Our target is a protein from Halomonas sulfidaeris with an AraC/XylS-type helix-turn-helix domain. The site is mostly helical, mixing leucines and aromatic rings with polar side chains.

Here is the target sequence: MIRRYAASLPSNADGWLAGLRDPAVGRALRLLHRDCARHWTVAELAREAGMSRTILSERFTALLGIPPMSYLTSWRMQRAASLLSAGTATLAQITDEIGYESEASFSRAFKRMTGLSPAHWRQSARHR

And here is our starting design, a 63-residue minibinder: MSLKVIAIFLLYAIKDFVEYIEEVKKNSKSKGDISEEEKEQIKVKYNNVSILLDRFLKELEKQ

Here is the predicted structure of the unmutated complex.
Amino acid sequence: MIRRYAASLPSNADGWLAGLRDPAVGRALRLLHRDCARHWTVAELAREAGMSRTILSERFTALLGIPPMSYLTSWRMQRAASLLSAGTATLAQITDEIGYESEASFSRAFKRMTGLSPAHWRQSARHR
Amino acid sequence: MSLKVIAIFLLYAIKDFVEYIEEVKKNSKSKGDISEEEKEQIKVKYNNVSILLDRFLKELEKQ
Repeated sequence: MIRRYAASLPSNADGWLAGLRDPAVGRALRLLHRDCARHWTVAELAREAGMSRTILSERFTALLGIPPMSYLTSWRMQRAASLLSAGTATLAQITDEIGYESEASFSRAFKRMTGLSPAHWRQSARHR
Repeated sequence: MSLKVIAIFLLYAIKDFVEYIEEVKKNSKSKGDISEEEKEQIKVKYNNVSILLDRFLKELEKQ
């Protein structure tokens, strides 16, 4: 069943997602996924997605259940978790890759979101 | 994190994996073999999909 679902996805999944619900929100999602390290503001994201700041915030939250900047934080933390699990990147490299200014702020956000420090997350992945 | 957000993360992880497989196929036509770096990246991207699928299924059970 899951295999059949995956096989039916269009070849450009972000295009499929964008075309189903709200093309401008889809553009905003692509921008965030493509360049998550960029110091986005809601105003900048809205401009590049072709919306006003207010409309982006309203439509994005209505569609996804969280505001655009909260989504970006969640995406950054998911990317960090993947990099930590791969085991090759230093904390400094991960911090820079996901657009955080300091390892301390990254570590606090990561623990808040996942319940584990980056070091514990990496150790947990190694012992699976 | 909501089921919808996890689903979007999963879709982008699948897209990333598929696009990388297509890139590896293109490169192998020009250089003949899949490099050790390419093999490692395939495993990393697969693991990311696997982790996200597990998170999706766990969240689905909470619904």

Every structure and binding effect we discuss comes from computation, and none has been measured. Each candidate makes one replacement in the binder and is compared with the baseline, the best design up to that point.

We begin on the binder's first helix with Y12→F. Next to the baseline, this variant is predicted to bind better. The tyrosine rests against target H33, while the phenylalanine also reaches L17, L29 and R30. Dropping the hydroxyl probably lets the ring settle among those leucines. We carry F12 forward.

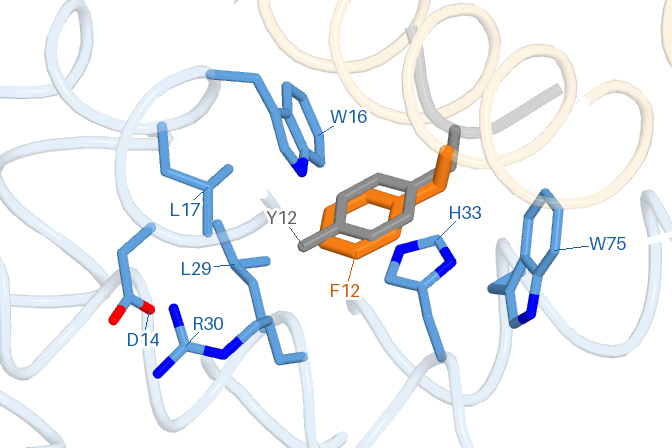
Y12→F near target L17, L29, R30 and H33, with the old side chain gray, the new one orange and the target's residues blue. The close-ups each come from a single predicted structure, whose polar contacts are dashed; the description keeps to bonds found in a majority of the models.

After I8→V, the predicted affinity is about the same. The shorter side chain keeps target L29 but loses L20, and binder K4 gives up its hydrogen bond to the backbone of target L63. Neither loss seems costly here. I8 stays.

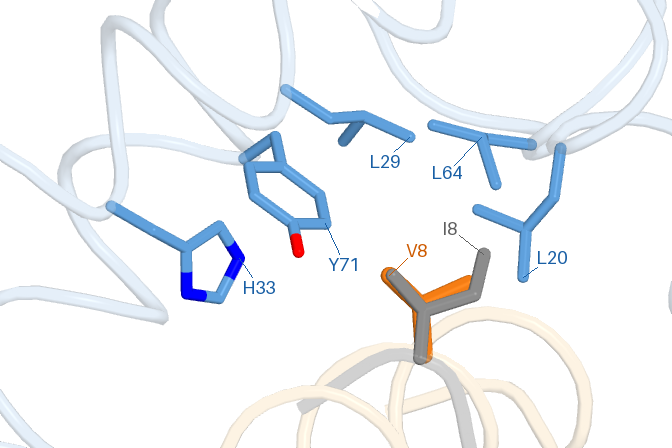
I8→V beside target L20 and L29.

K15→Q seems to enhance affinity in the model. The lysine touches target A13, whereas the glutamine finds no lasting partner, so the contacts don't explain the gain. Shedding a positive charge near an arginine-rich target may help. Q15 joins the baseline.

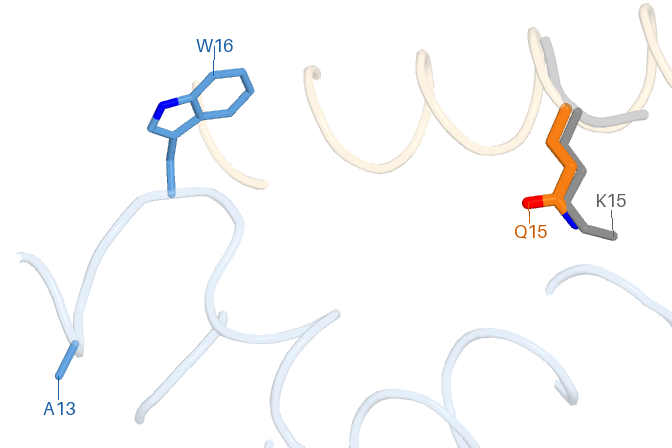
K15→Q near target A13 and W16.

What is modeled next is F12→W, and it appears to impair binding. The phenylalanine lies against target L20, L29, R30 and H33. The tryptophan meets only H33 and R34, and the binder shifts. The double ring is presumably too large to sit among the leucines, so we keep F12.

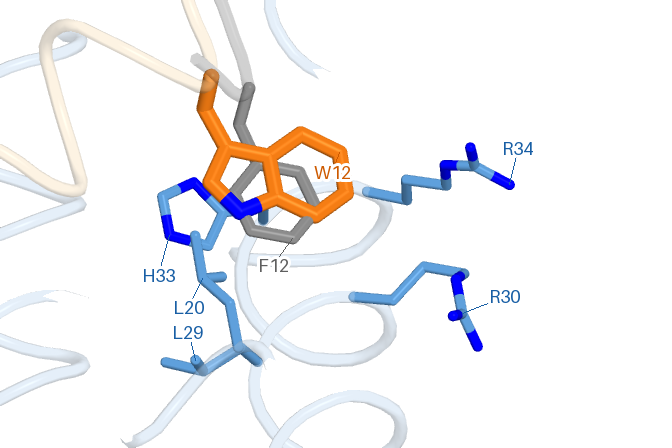
F12→W with target L20, L29, R30, H33 and R34.

On the second helix, the L52→N variant is expected to bind worse than the baseline. Both side chains lean on target Q78, and the asparagine adds a hydrogen bond to it. But binder N48 loses its own bond to Q78, so we may just be trading one bond for another while giving up hydrophobic surface. L52 remains.

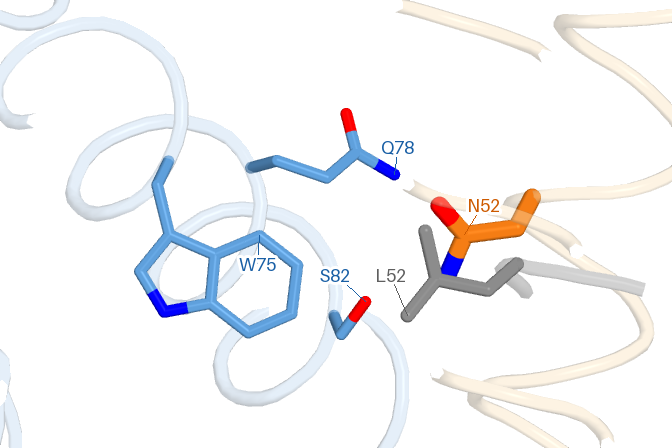
L52→N beside target W75, Q78 and S82.

After K4→F, the computed affinity is lower. The lysine lies along target W16 and L64 and hydrogen-bonds to the backbone of L63. The phenylalanine retains only L64, and its ring has no donor to offer that backbone, which may account for the drop. We keep the lysine.

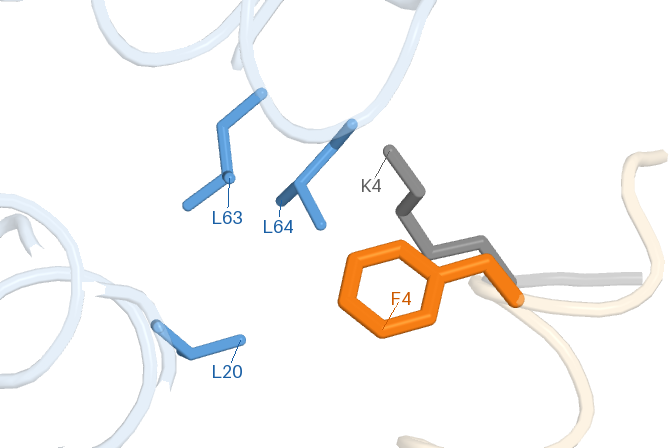
K4→F near target L63 and L64, with the old binder laid onto the new pose.

N48→K seems to diminish the predicted affinity sharply. The asparagine hydrogen-bonds to target Q78 and S82, but with lysine the binder cannot be placed reliably, so we have no new contacts to read. A long, positive side chain may be unwelcome near target R79. The baseline stands.

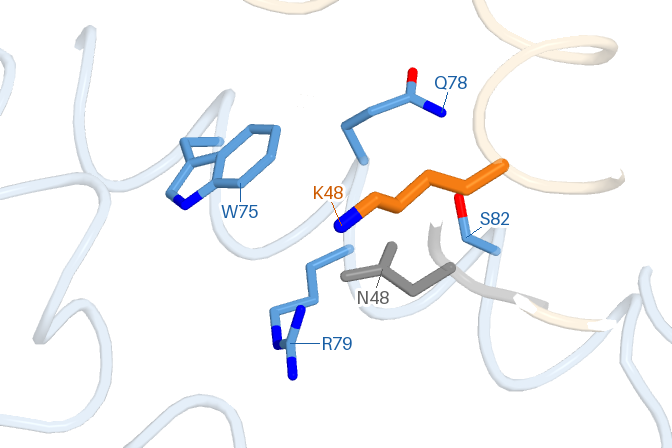
N48→K with target W75, Q78, R79 and S82.

At the same position we model N48→L, and it appears to enhance binding. The asparagine's side-chain hydrogen bonds go, and the binder repositions. Leucine nestles against target W75, Q78, R79 and S82, while the backbones of binder residues 44 and 48 bond to S82. These polar neighbors have carbon-rich stretches, which plausibly suit a nonpolar residue of about asparagine's size. We adopt L48.

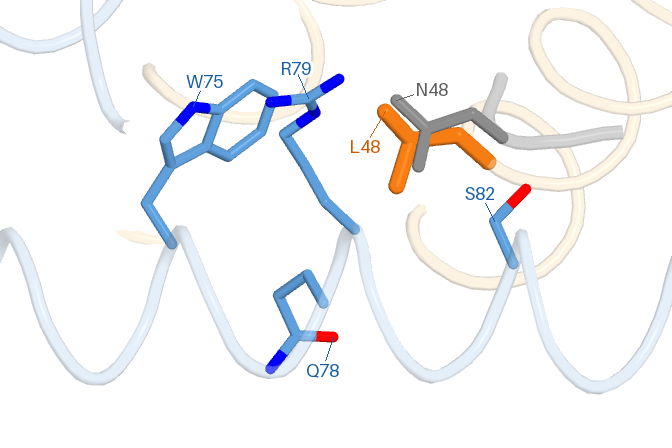
N48→L among target W75, Q78, R79 and S82.

Against this new baseline, L48→Y is predicted to bind far worse. In place of leucine's fit between target W75 and S82, we get no dependable arrangement of the complex. Taken with the lysine result, this suggests room for only a compact side chain. L48 stays.

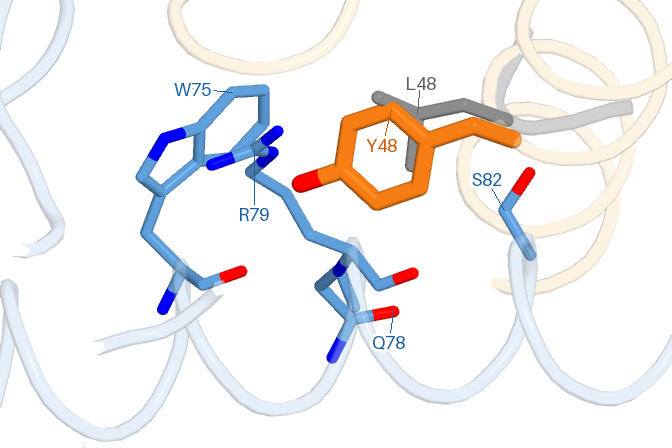
L48→Y near target W75, Q78, R79 and S82, with the variant laid onto the earlier design's pose.

After K4→I, the modeled affinity is much lower. Isoleucine still touches target L64, but the bond to the L63 backbone disappears. The binder moves, and its F12 leaves target L29 and R30. Both hydrophobic replacements at position 4 have now fallen short, so lysine's reach and polar tip probably help set the helix in place. We retain K4.

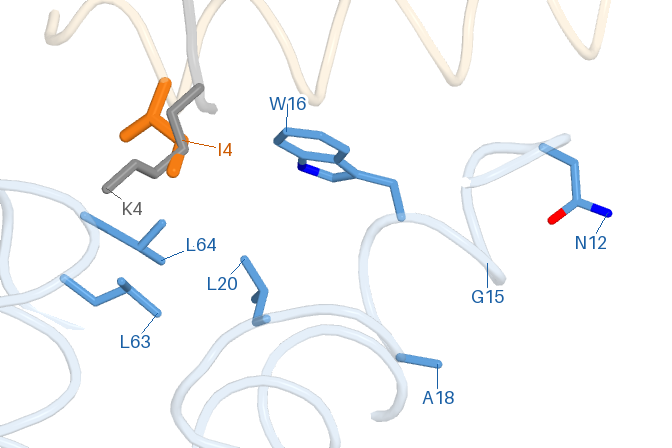
K4→I beside target L63 and L64.

I51→F seems to cut the computed affinity steeply. The isoleucine sits on target A81 and S82, whereas the phenylalanine goes to W121. As the binder shifts, its K4 and V5 lose target L64, and its F9 loses H33. Accommodating the ring apparently disturbs the other helix, and we stay with I51.

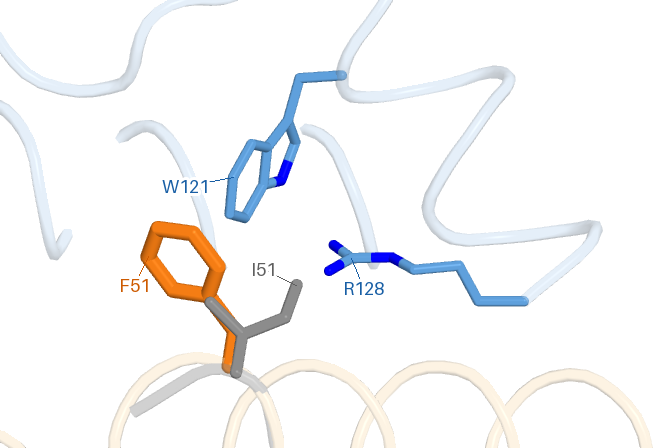
I51→F near target W121 and R128, with the old binder laid onto the new pose.

When we model V5→M, it appears to leave binding essentially unaffected. Valine touches target L64, I66 and Y71, and methionine keeps I66 and Y71. This nonpolar patch seems to accept either shape. V5 remains in the baseline.

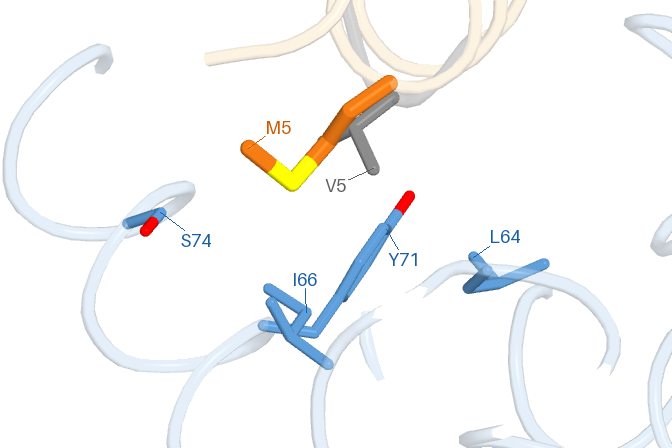
V5→M with target L64, I66 and Y71.

Next to the baseline, the E40→I variant is predicted to bind better. The glutamate hydrogen-bonds to target T88, yet the isoleucine has no persistent contact, so the local picture offers no explanation. On the other helix, binder F12 now touches target W16 and binder Q15 hydrogen-bonds to it, so the benefit may be indirect. We carry I40 forward.

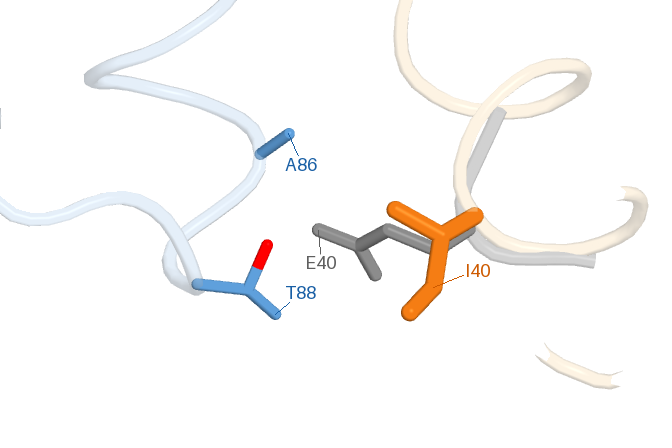
E40→I near target A86 and T88.

After S50→K, the expected affinity is roughly unchanged. Neither side chain engages the target consistently, which may be why the added charge is tolerated. Binder F12 and Q15 lose target W16 with little apparent cost, which cautions us against crediting those contacts for the previous gain. We keep S50.

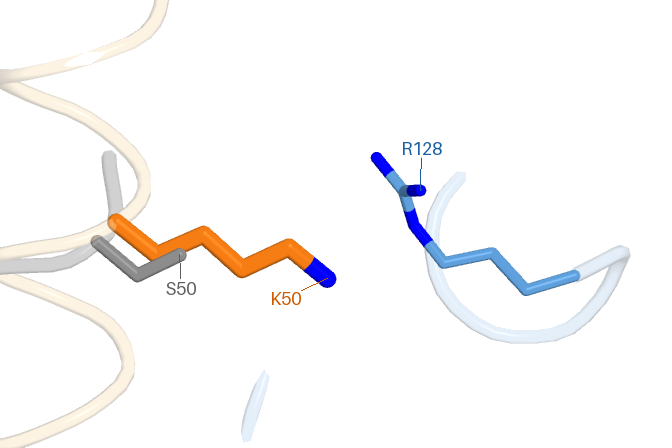
S50→K with target R128.

F9→I seems to diminish affinity greatly in the model. The phenylalanine spans target H33, Y71, S74, W75 and Q78. Isoleucine no longer reaches S74 or Q78, and binder I8 loses target W16 and L20. A broad, flat ring likely fills this aromatic cluster in a way a branched chain cannot. F9 stays.

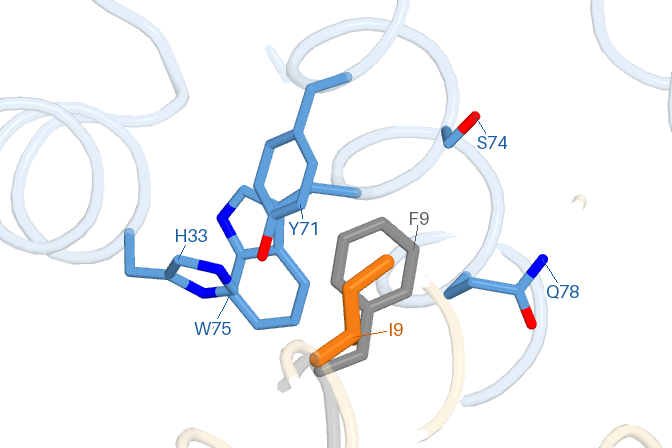
F9→I among target H33, Y71, S74, W75 and Q78.

What is modeled now is S2→Q, in the loop at the binder's N terminus, and it appears to impair binding severely. The serine only grazes target L64, and the glutamine holds no stable contact. So small a change in contacts doesn't explain so large an effect. We keep S2.

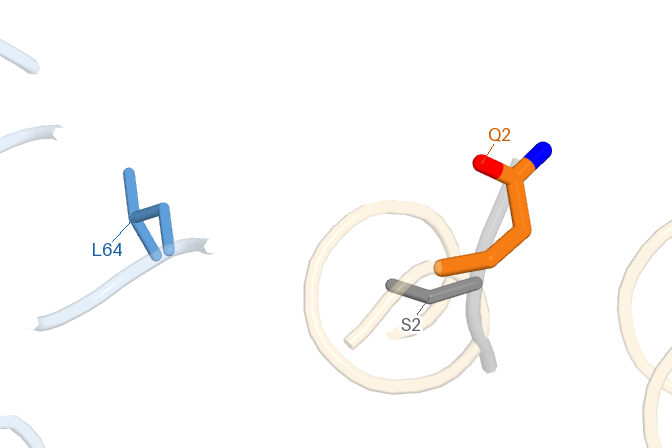
S2→Q near target L64.

Our best design therefore carries Y12→F, K15→Q, E40→I and N48→L. It is predicted to bind far better than the starting design, with a confidently modeled interface.

Here is its sequence: MSLKVIAIFLLFAIQDFVEYIEEVKKNSKSKGDISEEEKIQIKVKYNLVSILLDRFLKELEKQ

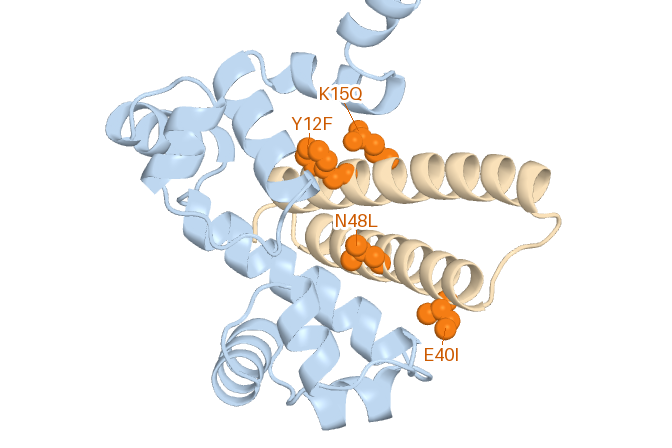
The whole final complex, with the target pale blue, the binder pale orange and the side chains that differ from the start as orange spheres.

So what does this target want? On the binder's first helix, the predictions favor two phenylalanines: F9 against target Y71 and W75, and F12 against target L17, L29 and H33. Isoleucine at 9 and tyrosine or tryptophan at 12 fare worse. Position 4 does best with lysine, which reaches the backbone of target L63, while positions 5 and 8 each tolerate another nonpolar side chain.

On the second helix, the predictions favor compact hydrophobic residues: L48 between target W75 and S82, I51 on target A81 and S82, and L52 on target Q78. The replacements to avoid there are lysine or tyrosine at 48, phenylalanine at 51 and asparagine at 52. Serine at 2, glutamine at 15 and isoleucine at 40 are also preferred, for less certain reasons. Across the core of this site, a well-fitting shape seems to count for more than added bulk or another side-chain hydrogen bond.